# Sequence changes at the tyrosine-loop face of a DUF2380 domain-containing protein

A tyrosine sits in a loop of this target between a cysteine and a glycine, offering a binder both an aromatic ring and a polar hydroxyl. An aspartate lies just before the cysteine, and strands beside the loop carry a mixture of charged, polar and greasy side chains. The target is a DUF2380 domain-containing protein from Alphaproteobacteria, and the binder is a 64-residue miniprotein. All structures and outcomes here are computed, not measured: the effect of each change is inferred from how a structure-prediction model rates the interface.

Target sequence: MKRALFLWLLAGLLSASAATAQGLVPLRDGARVAFLGITFIDTSTEGAYNPVRSDETARLALVRDYVEARFAEDGFTIVDLAPISTELASVTNPADCYGCETRLAARLDADYVLVGEVQKVSNLILSMNLVLRAVPDGEVVRARAVDIRSNTDDSWLRGMRYIFKTHIFAEG

Starting binder sequence: QKANYSVREYFRERRERLKKLGQKHEQYEASGGKDEDILAEIMILMFELYLLDRDFRLFNNFFQ

Predicted structure:
């Protein structure tokens, strides 16, 4: 009786110790990533009256290219979106489509799906985020937002570098 | 599934709060930086955004 109670207490202590530390789940080496793009969302007063600026369109391409290069440098494969391109083109925001991003990525045999947003609050305040999910279950593996203080190439790239340095590849 | 919905709701909520913050900041500047009621609203929105981000970090353990 006393030895059985002691073993129960010891098992409880070991269980509690095993549950005390939770780090970020490591990303799979050489994994296949379906990057579905970065959606520009203009919620500024200026955006109600003006189309997206050509420098902002170019800047979206700039940070998209940075994201692709960053994954490739770390040994990941950015999968070809051609098989889903027609359906993806009909999605307004892959970052907010009730799981359509995960379903589309599963058709590509991707290991992860990556989606992003850049929200223009004003010319002085933008917010950008990336969300990385496991495929096919849709479990969030990485999710990070950063707020930036200017609408320039340098500011957008620094914001994206911050997300990668501090979160996407933090355990690398 | 519940965690996935929670993350989508977090970013949707965050987007809406930032939109309101931007609108209030513009109203404050239009007042010449003198309307104390608008300034108080801005400070509340900033604090609510801080709490939203803190709660997301604690719930999902994705922030450091």
């Amino acid at each position: 009786m006393k030895r059985a109670l002691f073993l129960w207490l010891l098992a409880g202590l070991l269980s509690a110790s095993a549950a005390t530390a939770q780090g970020l789940v490591p990303l799979r080496d050489g994994a296949r990533v379906a990057f579905l793009g970065i959606t520009f969302i203009d919620t500024s007063t200026e955006g109600a009256y003006n189309p997206v600026r050509s420098d902002e369109t170019a800047r979206l391409a700039l940070v998209r290219d940075y994201v692709e290069a960053r994954f490739a440098e770390d040994g990941f494969t950015i999968v070809d979106l051609a098989p889903i391109s027609t359906e993806l083109a009909s999605v307004t925001n892959p970052a907010d489509c009730y799981g359509c991003e995960t379903r589309l990525a599963a058709r590509l045999d991707a290991d992860y799906v990556l989606v992003g947003e850049v929200q223009k609050v004003s010319n002085l305040i933008l917010s950008m985020n990336l969300v990385l999910r496991a495929v096919p279950d849709g479990e969030v593996v990485r999710a990070r937002a950063v707020d930036i203080r200017s609408n320039t190439d340098d500011s957008w790239l620094r914001g994206m570098r911050y997300i990668f340095k501090t979160h996407i590849f933090a355990e690398g | 599934q519940k965690a996935n919905y929670s993350v989508r709701e977090y970013f949707r909520e965050r987007r809406e709060r930032l939109k309101k913050l931007g609108q209030k900041h513009e109203q404050y500047e239009a007042s010449g930086g003198k309307d104390e009621d608008i300034l108080a609203e801005i400070m509340i929105l900033m604090f609510e955004l801080y709490l939203l981000d803190r709660d997301f970090r604690l719930f999902n353990n994705f922030f450091q």

The target's tyrosine is Y98 and the aspartate is D96. In the starting model, the binder's first helix supplies most of the interface, running from V7, near target V131 and V140, to E26, near target T45. Its second helix adds F56 against target A143. Each candidate below is compared with the incumbent, the best design so far.

## 1. F to Y at position 11 with R to N at position 14

Both residues sit on the binder's first helix. F11 rests on target N129 and V131. R14 hydrogen-bonds to target S127, lies against A145 and forms a salt bridge with D147.

In this prediction, the paired change renders the binder much less sticky toward the target, so the starting design remains the incumbent. Neither new side chain is placed reliably. A likely factor is charge: asparagine cannot replace arginine's salt bridge to D147. The pair leaves each change's share unknown.

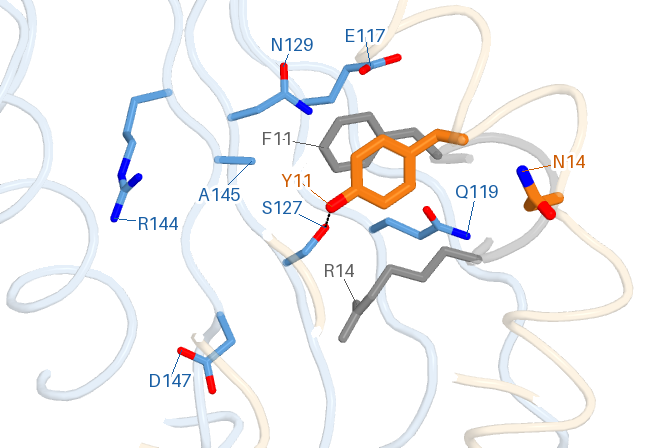
Old side chains (gray) and new ones (orange) for F to Y at position 11 and R to N at position 14, with target residues including S127, N129, A145 and D147 in blue. Throughout, dashed lines are the polar contacts of just the one model drawn; the text counts only contacts that most of the models share.

## 2. R to H at position 8 with R to T at position 14

Binder R8, near the start of the first helix, packs against target Y98 and pairs with E101, but also lies close to the like-charged R133. R14 has the S127, A145 and D147 contacts described above.

Annotation for this pair: strongly affinity-reducing, as predicted. The incumbent stands. The model gives no dependable position for H8 or T14. Threonine is uncharged, so the loss of the D147 salt bridge may again contribute, though histidine's effect cannot be separated from it.

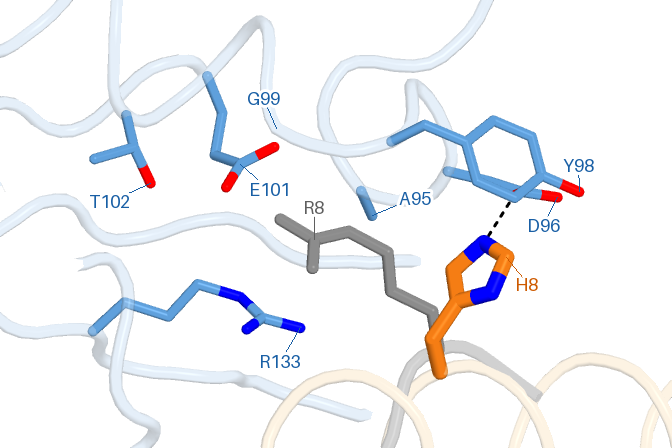
R to H at position 8, shown with target residues including D96, Y98, E101 and R133.

## 3. R to Y at position 8 with L to N at position 18

R8 begins with the same mixed surroundings: target Y98, E101 and R133. Further along the helix, binder L18 packs on target Q119 and V121.

Adding both changes to the binder should make binding tighter, by the model's prediction, and this candidate becomes the incumbent. Y8 now packs on target A95, Y98, E101 and R133, and hydrogen-bonds to E101 and to the backbone of G99. N18 keeps only V121. Nearby, binder Y5 and E9 gain contacts with Y98, and R12 packs on D96. Tyrosine plausibly suits this spot because it offers an aromatic ring and a hydroxyl without placing a positive charge near R133. The contribution of N18 is unresolved.

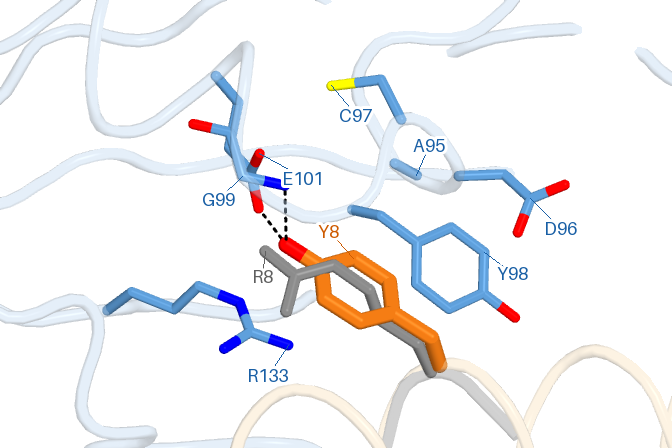
R to Y at position 8, shown with target residues including A95, Y98, G99, E101 and R133.

## 4. R to E at position 15 with G to A at position 22

Binder R15 lies mid-helix, where it forms salt bridges with target D96 and E117 and packs on Q119, while its backbone hydrogen-bonds to Q119. G22, further along, only grazes target V121.

The double variant, set against the incumbent, is predicted to be a far weaker binder of the target. It is not carried forward. The modelled interface no longer fixes either new residue. The reversed charge is a reasonable suspect, since glutamate would face two acidic target residues where arginine paired with them.

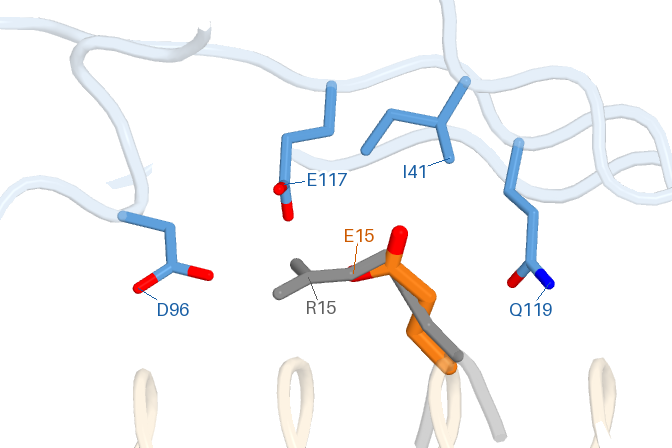
R to E at position 15, shown with target residues I41, D96, E117 and Q119.

## 5. R to Y at position 15 with K to R at position 19

R15 again starts with its D96 and E117 salt bridges and its Q119 contacts. One turn along the helix, binder K19 packs on target T43.

If both changes are applied to the binder, predicted binding will go down sharply. The incumbent is unchanged. Y15 and R19 both lack a trustworthy placement. Position 19 keeps its positive charge, whereas position 15 loses the charge that paired with D96 and E117, which may explain part of the drop.

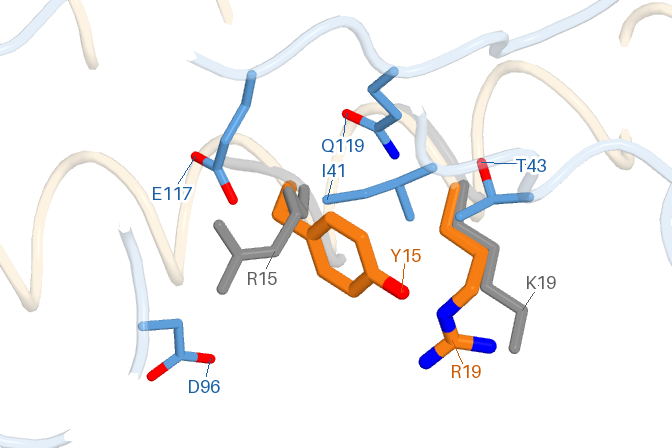
R to Y at position 15 and K to R at position 19, shown with target residues I41, T43, D96, E117 and Q119.

## 6. R to N at position 12 with N to G at position 61

Binder R12, on the first helix, packs on target D96 and Y98 and forms a salt bridge with D96. N61, in a loop near the binder's end, lightly brushes target Q22 and G23.

The verdict on this pair is improved predicted binding, and it becomes the incumbent. N12 exchanges the salt bridge for hydrogen bonds to both D96 and Y98. G61 stays at the margin, near target T20, G23 and L24. Binder H25 gains a hydrogen bond and packing at target S122, while N4 loses a hydrogen bond to the backbone of G138 and E9 loses one to Y98. A small polar side chain seems compatible with the space beside D96 and Y98, but the gain cannot be assigned to one change.

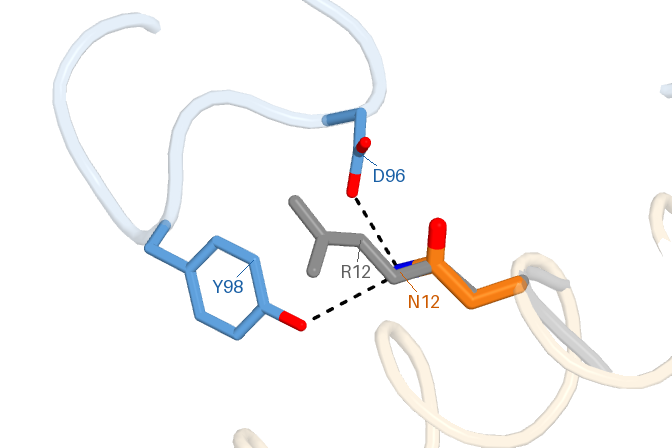
R to N at position 12, shown with target residues D96 and Y98.

## 7. Y to F at position 8 with R to K at position 14

Binder Y8 packs on target A95, D96, Y98 and R133, with hydrogen bonds to E101 and the backbone of G99. R14 still engages S127, A145 and D147.

In this prediction, the pair renders the binder much less sticky toward the target, and the incumbent stays. F8 retains only R133. K14 keeps A145 and the D147 salt bridge but loses the S127 hydrogen bond. Binder Y5 leaves Y98, and N12 loses both its hydrogen bonds. Phenylalanine lacks tyrosine's hydroxyl, a probable part of the loss.

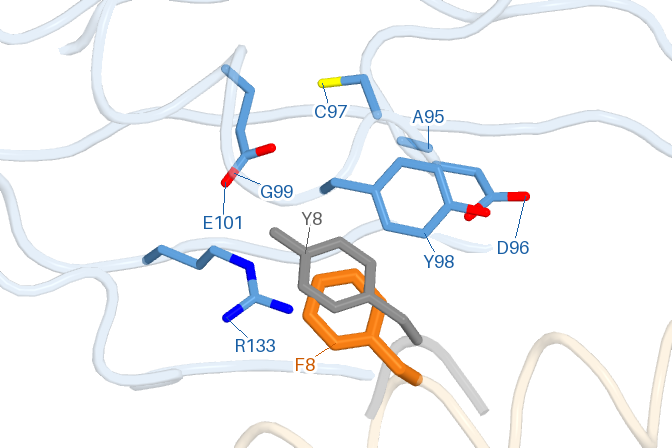
Y to F at position 8, shown with target residues including A95, Y98, G99, E101 and R133.

## 8. Y to R at position 8 with E to D at position 26

Y8 has the broad set of contacts just described. At the far end of the helix, binder E26 packs on target T45 and hydrogen-bonds to both its side chain and its backbone.

Annotation for this pair: affinity-reducing, a plain predicted loss. The incumbent holds. R8 now pairs with D96 and contacts Y98, but A95, G99 and E101 are given up. D26 keeps one hydrogen bond to T45. Binder Y5 and N12 also lose their Y98 contacts, and N12 its bond to D96. A positive charge may be less suitable than a neutral aromatic beside R133, although the shorter D26 could also contribute.

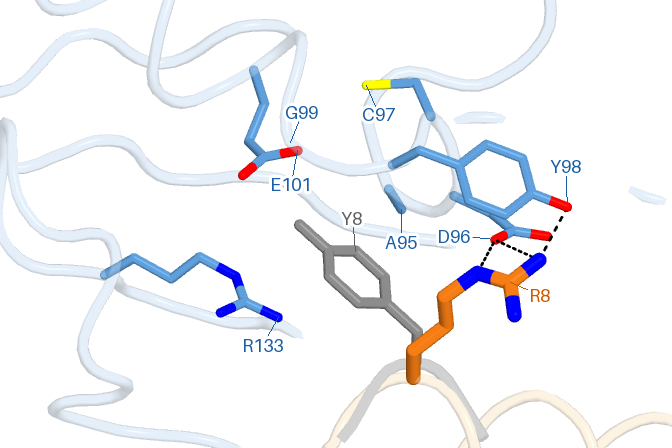
Y to R at position 8, shown with target residues including D96, Y98, E101 and R133.

## 9. Y to W at position 8 with Y to L at position 10

Y8 remains the contact with target Y98, G99 and E101. Its neighbor Y10 makes only slight contact with target A145.

Adding both changes to the binder should make binding much weaker, according to the prediction. Neither is adopted. The model cannot settle W8 or L10 at the interface. Tryptophan is aromatic but bulkier and lacks the phenol hydroxyl, so aromaticity alone may not satisfy position 8.

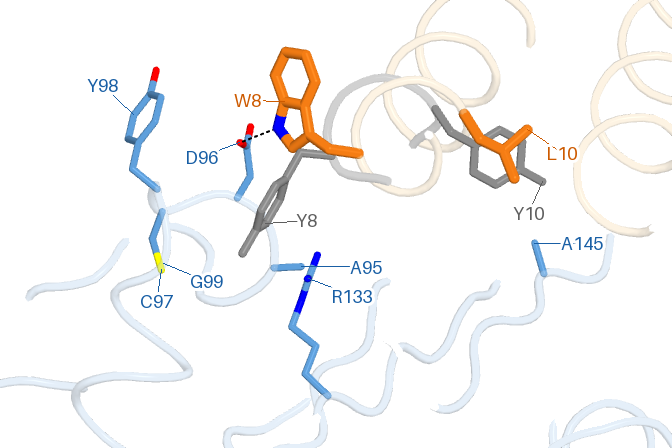
Y to W at position 8 and Y to L at position 10, shown with target residues including Y98, G99, R133 and A145.

## 10. F to D at position 11 with R to M at position 14

Binder F11 now packs on target N129, V131 and A143. R14 keeps its S127 hydrogen bond, A145 contact and D147 salt bridge.

The double variant, set against the incumbent, is predicted to be a far weaker binder of the target, and the incumbent remains. Neither D11 nor M14 has a credible modelled position. A charged aspartate is a poor match for the greasy V131 and A143, while methionine cannot pair with D147; either could contribute.

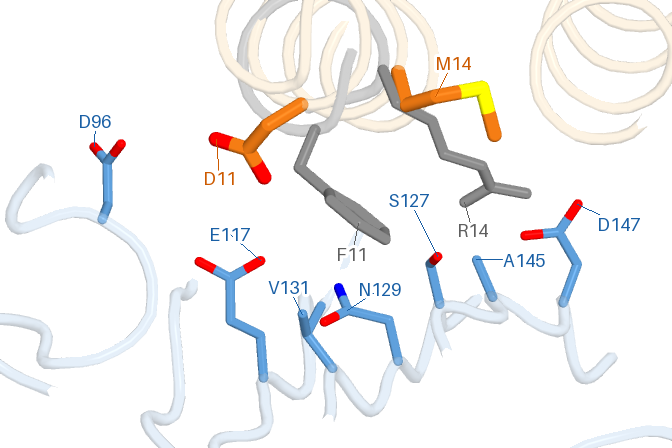
F to D at position 11 and R to M at position 14, with the variant laid onto the earlier design's pose and target residues including S127, N129, V131 and D147.

## 11. N to H at position 4 with F to W at position 62

Binder N4, at the start of the first helix, packs on target G138. F62, in the loop near the binder's end, packs on V140 and V141.

If both changes are applied to the binder, predicted binding will stay about flat. The incumbent is retained. H4 has no stable target contact, whereas W62 reaches L24, V140, R142, A143 and H167. The backbone of binder F63 gains a hydrogen bond with the backbone of target Q22, while binder R57 leaves R144. A large aromatic appears tolerable at position 62, but its wider contacts bring no clear predicted gain.

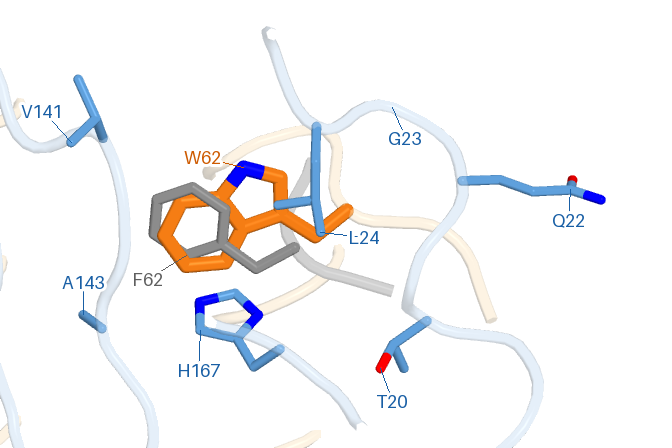
F to W at position 62, with the old binder laid onto the new pose and target residues including L24, V141, A143 and H167.

## 12. H to L at position 25 with E to D at position 26

Near the end of the first helix, binder H25 hydrogen-bonds to target S122 and packs on S122 and I125. E26 packs on T45 and hydrogen-bonds to its side chain and backbone.

The verdict on this pair is essentially unchanged predicted binding, and the incumbent stays. L25 only skims I125, and D26 keeps a single hydrogen bond to T45. The lost polar contacts therefore seem to contribute little, unless the two changes offset each other.

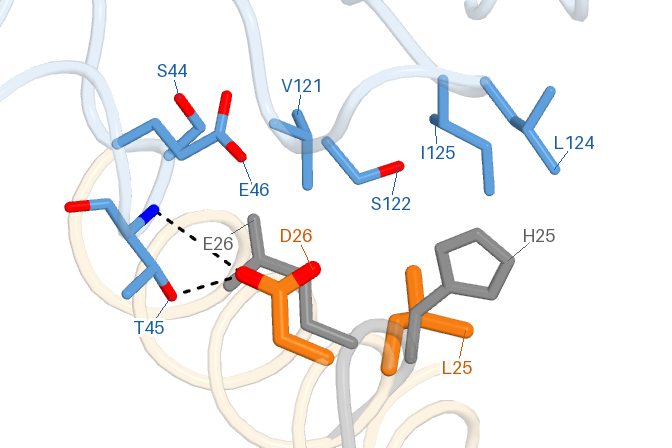
H to L at position 25 and E to D at position 26, shown with target residues including T45, S122 and I125.

## 13. R to S at position 15 with N to Y at position 18

R15 packs on target I41 and Q119, pairs with D96 and E117, and hydrogen-bonds to Q119 through its backbone. Binder N18 packs on V121.

In this prediction, the pair renders the binder much less sticky toward the target. The incumbent is kept. S15 preserves the backbone hydrogen bond and adds another to Q119, but both salt bridges vanish. Y18 spreads over V121, I125, S127 and D147, with a hydrogen bond to D147. Binder H25 loses S122, and E26 loses its bond to the T45 backbone. The missing positive charge at position 15 plausibly outweighs the added contacts at position 18.

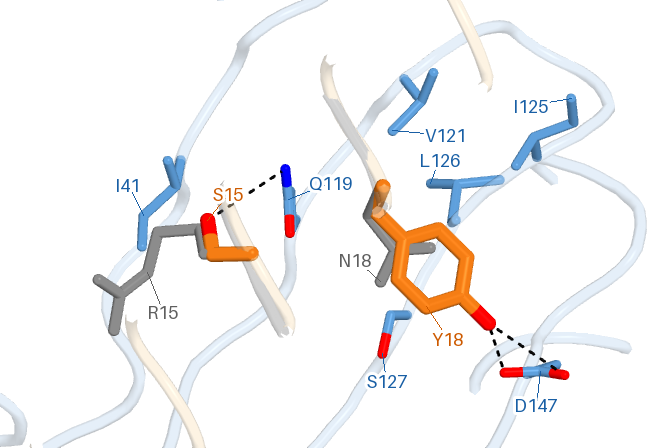
R to S at position 15 and N to Y at position 18, shown with target residues including Q119, V121, S127 and D147.

## 14. F to I at position 11 with F to Y at position 56

F11 lies against target N129, V131 and A143. F56, on the binder's second helix, also packs on A143.

Annotation for this pair: strongly affinity-reducing, as predicted, with no change of incumbent. I11 holds only N129, and Y56 has just a faint contact with V140 and A143. Binder V7 gains V131 and Y8 gains a hydrogen bond to R133, but Y5 leaves Y98 and H25 leaves S122. Reduced nonpolar contact around A143 may contribute, with the two positions' shares unresolved.

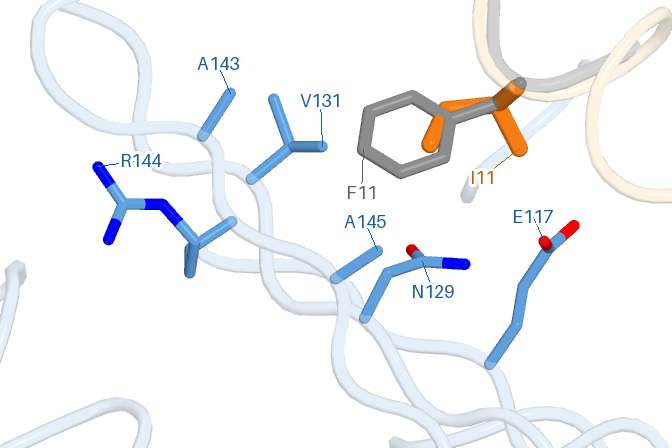
F to I at position 11, shown with target residues including N129, V131, A143 and A145.

## 15. K to Q at position 19 with F to Y at position 62

Binder K19 packs on target T43, while F62 packs on V140 and V141.

Adding both changes to the binder should make binding weaker, a plain predicted decline. The incumbent continues. Q19 still packs on T43, and Y62 keeps both valines while gaining a hydrogen bond to the backbone of V140. Elsewhere, R15 loses its D96 salt bridge and H25 loses S122. The direct contacts do not explain the decline; the lost salt bridge is one possible factor.

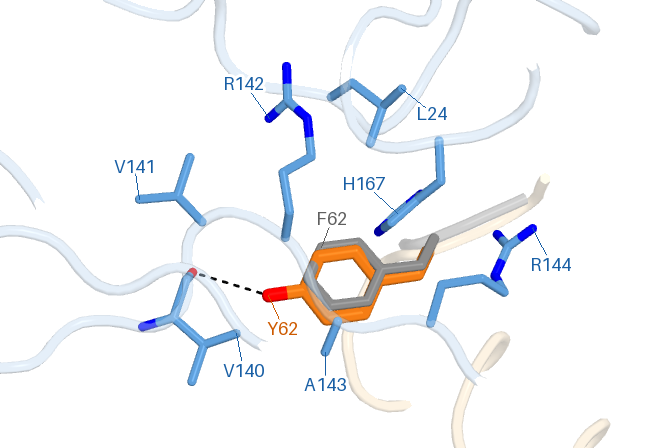
F to Y at position 62, shown with target residues including L24, V140, V141 and A143.

## 16. H to L at position 25 with R to W at position 57

H25 again begins with its hydrogen bond to target S122 and packing on S122 and I125. Binder R57, on the second helix, packs on target R144 despite their like charges.

The double variant, set against the incumbent, is predicted to be a weaker binder of the target, and the incumbent stands. L25 barely reaches S122 and I125. W57 still packs on R144, without the like charge, yet F11 loses A143. Since leucine at position 25 also appears in the near-neutral pair with D26, W57 is the likelier source of the loss, but the contacts give no firm reason.

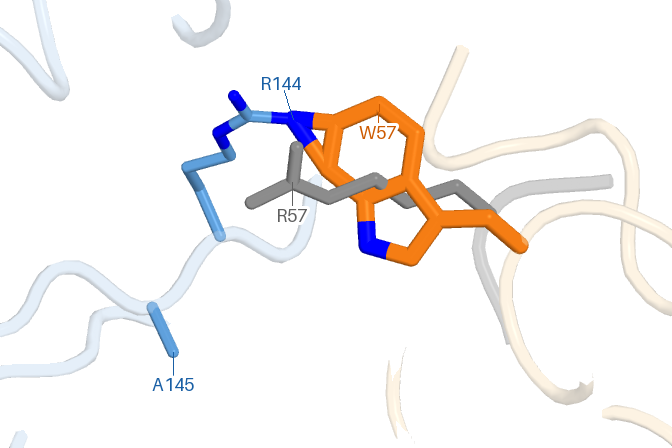
R to W at position 57, shown with target residues R144 and A145.

## 17. R to T at position 15 with G to A at position 61

R15 retains its salt bridges to target D96 and E117 and its contacts with I41 and Q119. Binder G61 lies at the edge, lightly touching T20, G23 and L24.

If both changes are applied to the binder, predicted binding will go down sharply, leaving the incumbent in place. The model finds no reliable arrangement for T15 or A61. Threonine, like serine, is polar but uncharged, so it cannot restore the pairing with D96 and E117.

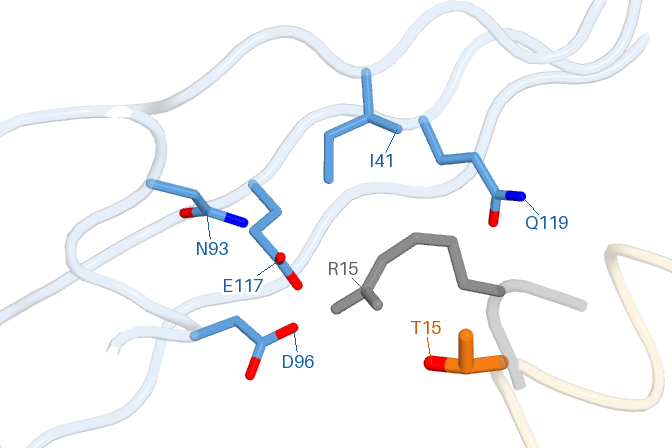
R to T at position 15, shown with target residues including I41, D96, E117 and Q119.

## 18. Y to W at position 5 with F to L at position 11

Binder Y5, early in the first helix, packs on target Y98. F11 packs on N129, V131 and A143.

The verdict on this pair is about unchanged predicted binding, so the incumbent is not replaced. W5 has no lasting target contact and L11 keeps only N129, while V7 gains V131. Leucine's nonpolar character may make it tolerable at position 11, but the contacts do not show why this pair holds up when the one containing isoleucine does not.

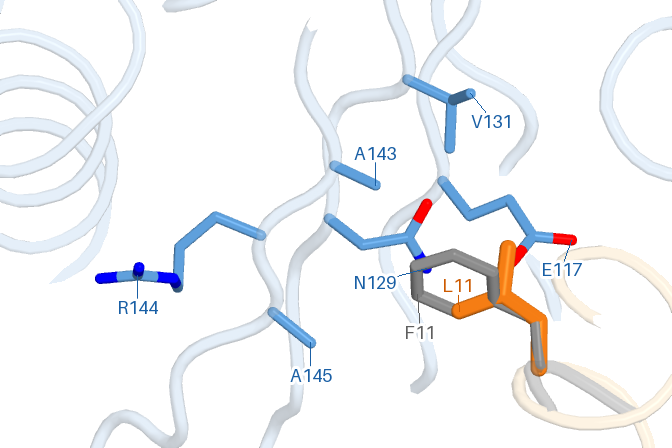
F to L at position 11, shown with target residues including N129, V131, A143 and A145.

## The final design

The best predicted design is the candidate from section 6. It differs from the start by R to Y at position 8, R to N at position 12, L to N at position 18 and N to G at position 61.

Final binder sequence: QKANYSVYEYFNERRERNKKLGQKHEQYEASGGKDEDILAEIMILMFELYLLDRDFRLFNGFFQ

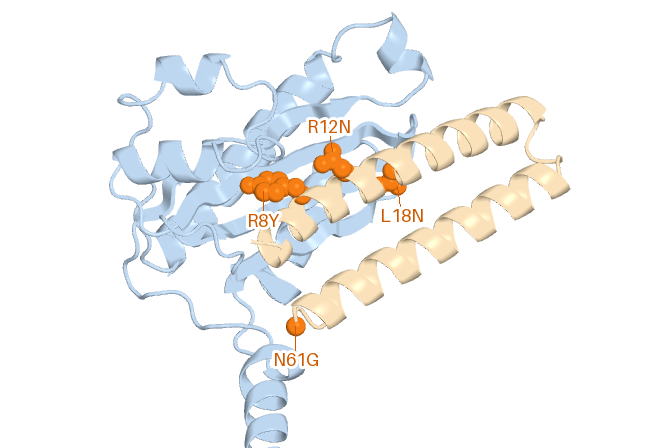
The whole final complex, with the target pale blue, the binder pale orange and the side chains that differ from the start as orange spheres.

## What this target wants from a binder

The predictions favor a first helix that meets the target's Y98 loop with a tyrosine at binder position 8. Its ring and hydroxyl together engage Y98, G99, E101 and R133. Histidine, phenylalanine, arginine and tryptophan all appear in weaker pairs, so neither charge nor an aromatic ring alone seems sufficient. Beside it, asparagine at position 12 is compatible with D96 and Y98, although its own benefit is not isolated.

Arginine at position 15 has the most consistent support. It faces the acidic D96 and E117, and replacements by glutamate, tyrosine, serine and threonine all accompany large predicted losses, each with a different partner change. Keeping arginine at position 14, opposite D147, is also prudent, but every test there includes a change at position 8 or 11. Even lysine, which preserves the salt bridge, leaves the question open.

Position 11 favors a nonpolar side chain near V131 and A143. Phenylalanine is the safest choice, leucine looks tolerable, and the pairs containing tyrosine, aspartate or isoleucine fare much worse. Asparagine at position 18 belongs to a favorable pair, while tyrosine there comes with the loss of R15 and cannot be judged alone.

The edges look more forgiving. Leucine at position 25 and aspartate at position 26 are tolerated together, and tryptophan at position 62 is tolerated alongside histidine at position 4. More contacts at the edge do not guarantee stronger predicted binding. The main things to avoid are losing the positive charge at position 15, giving up tyrosine at position 8 and putting a charge at position 11.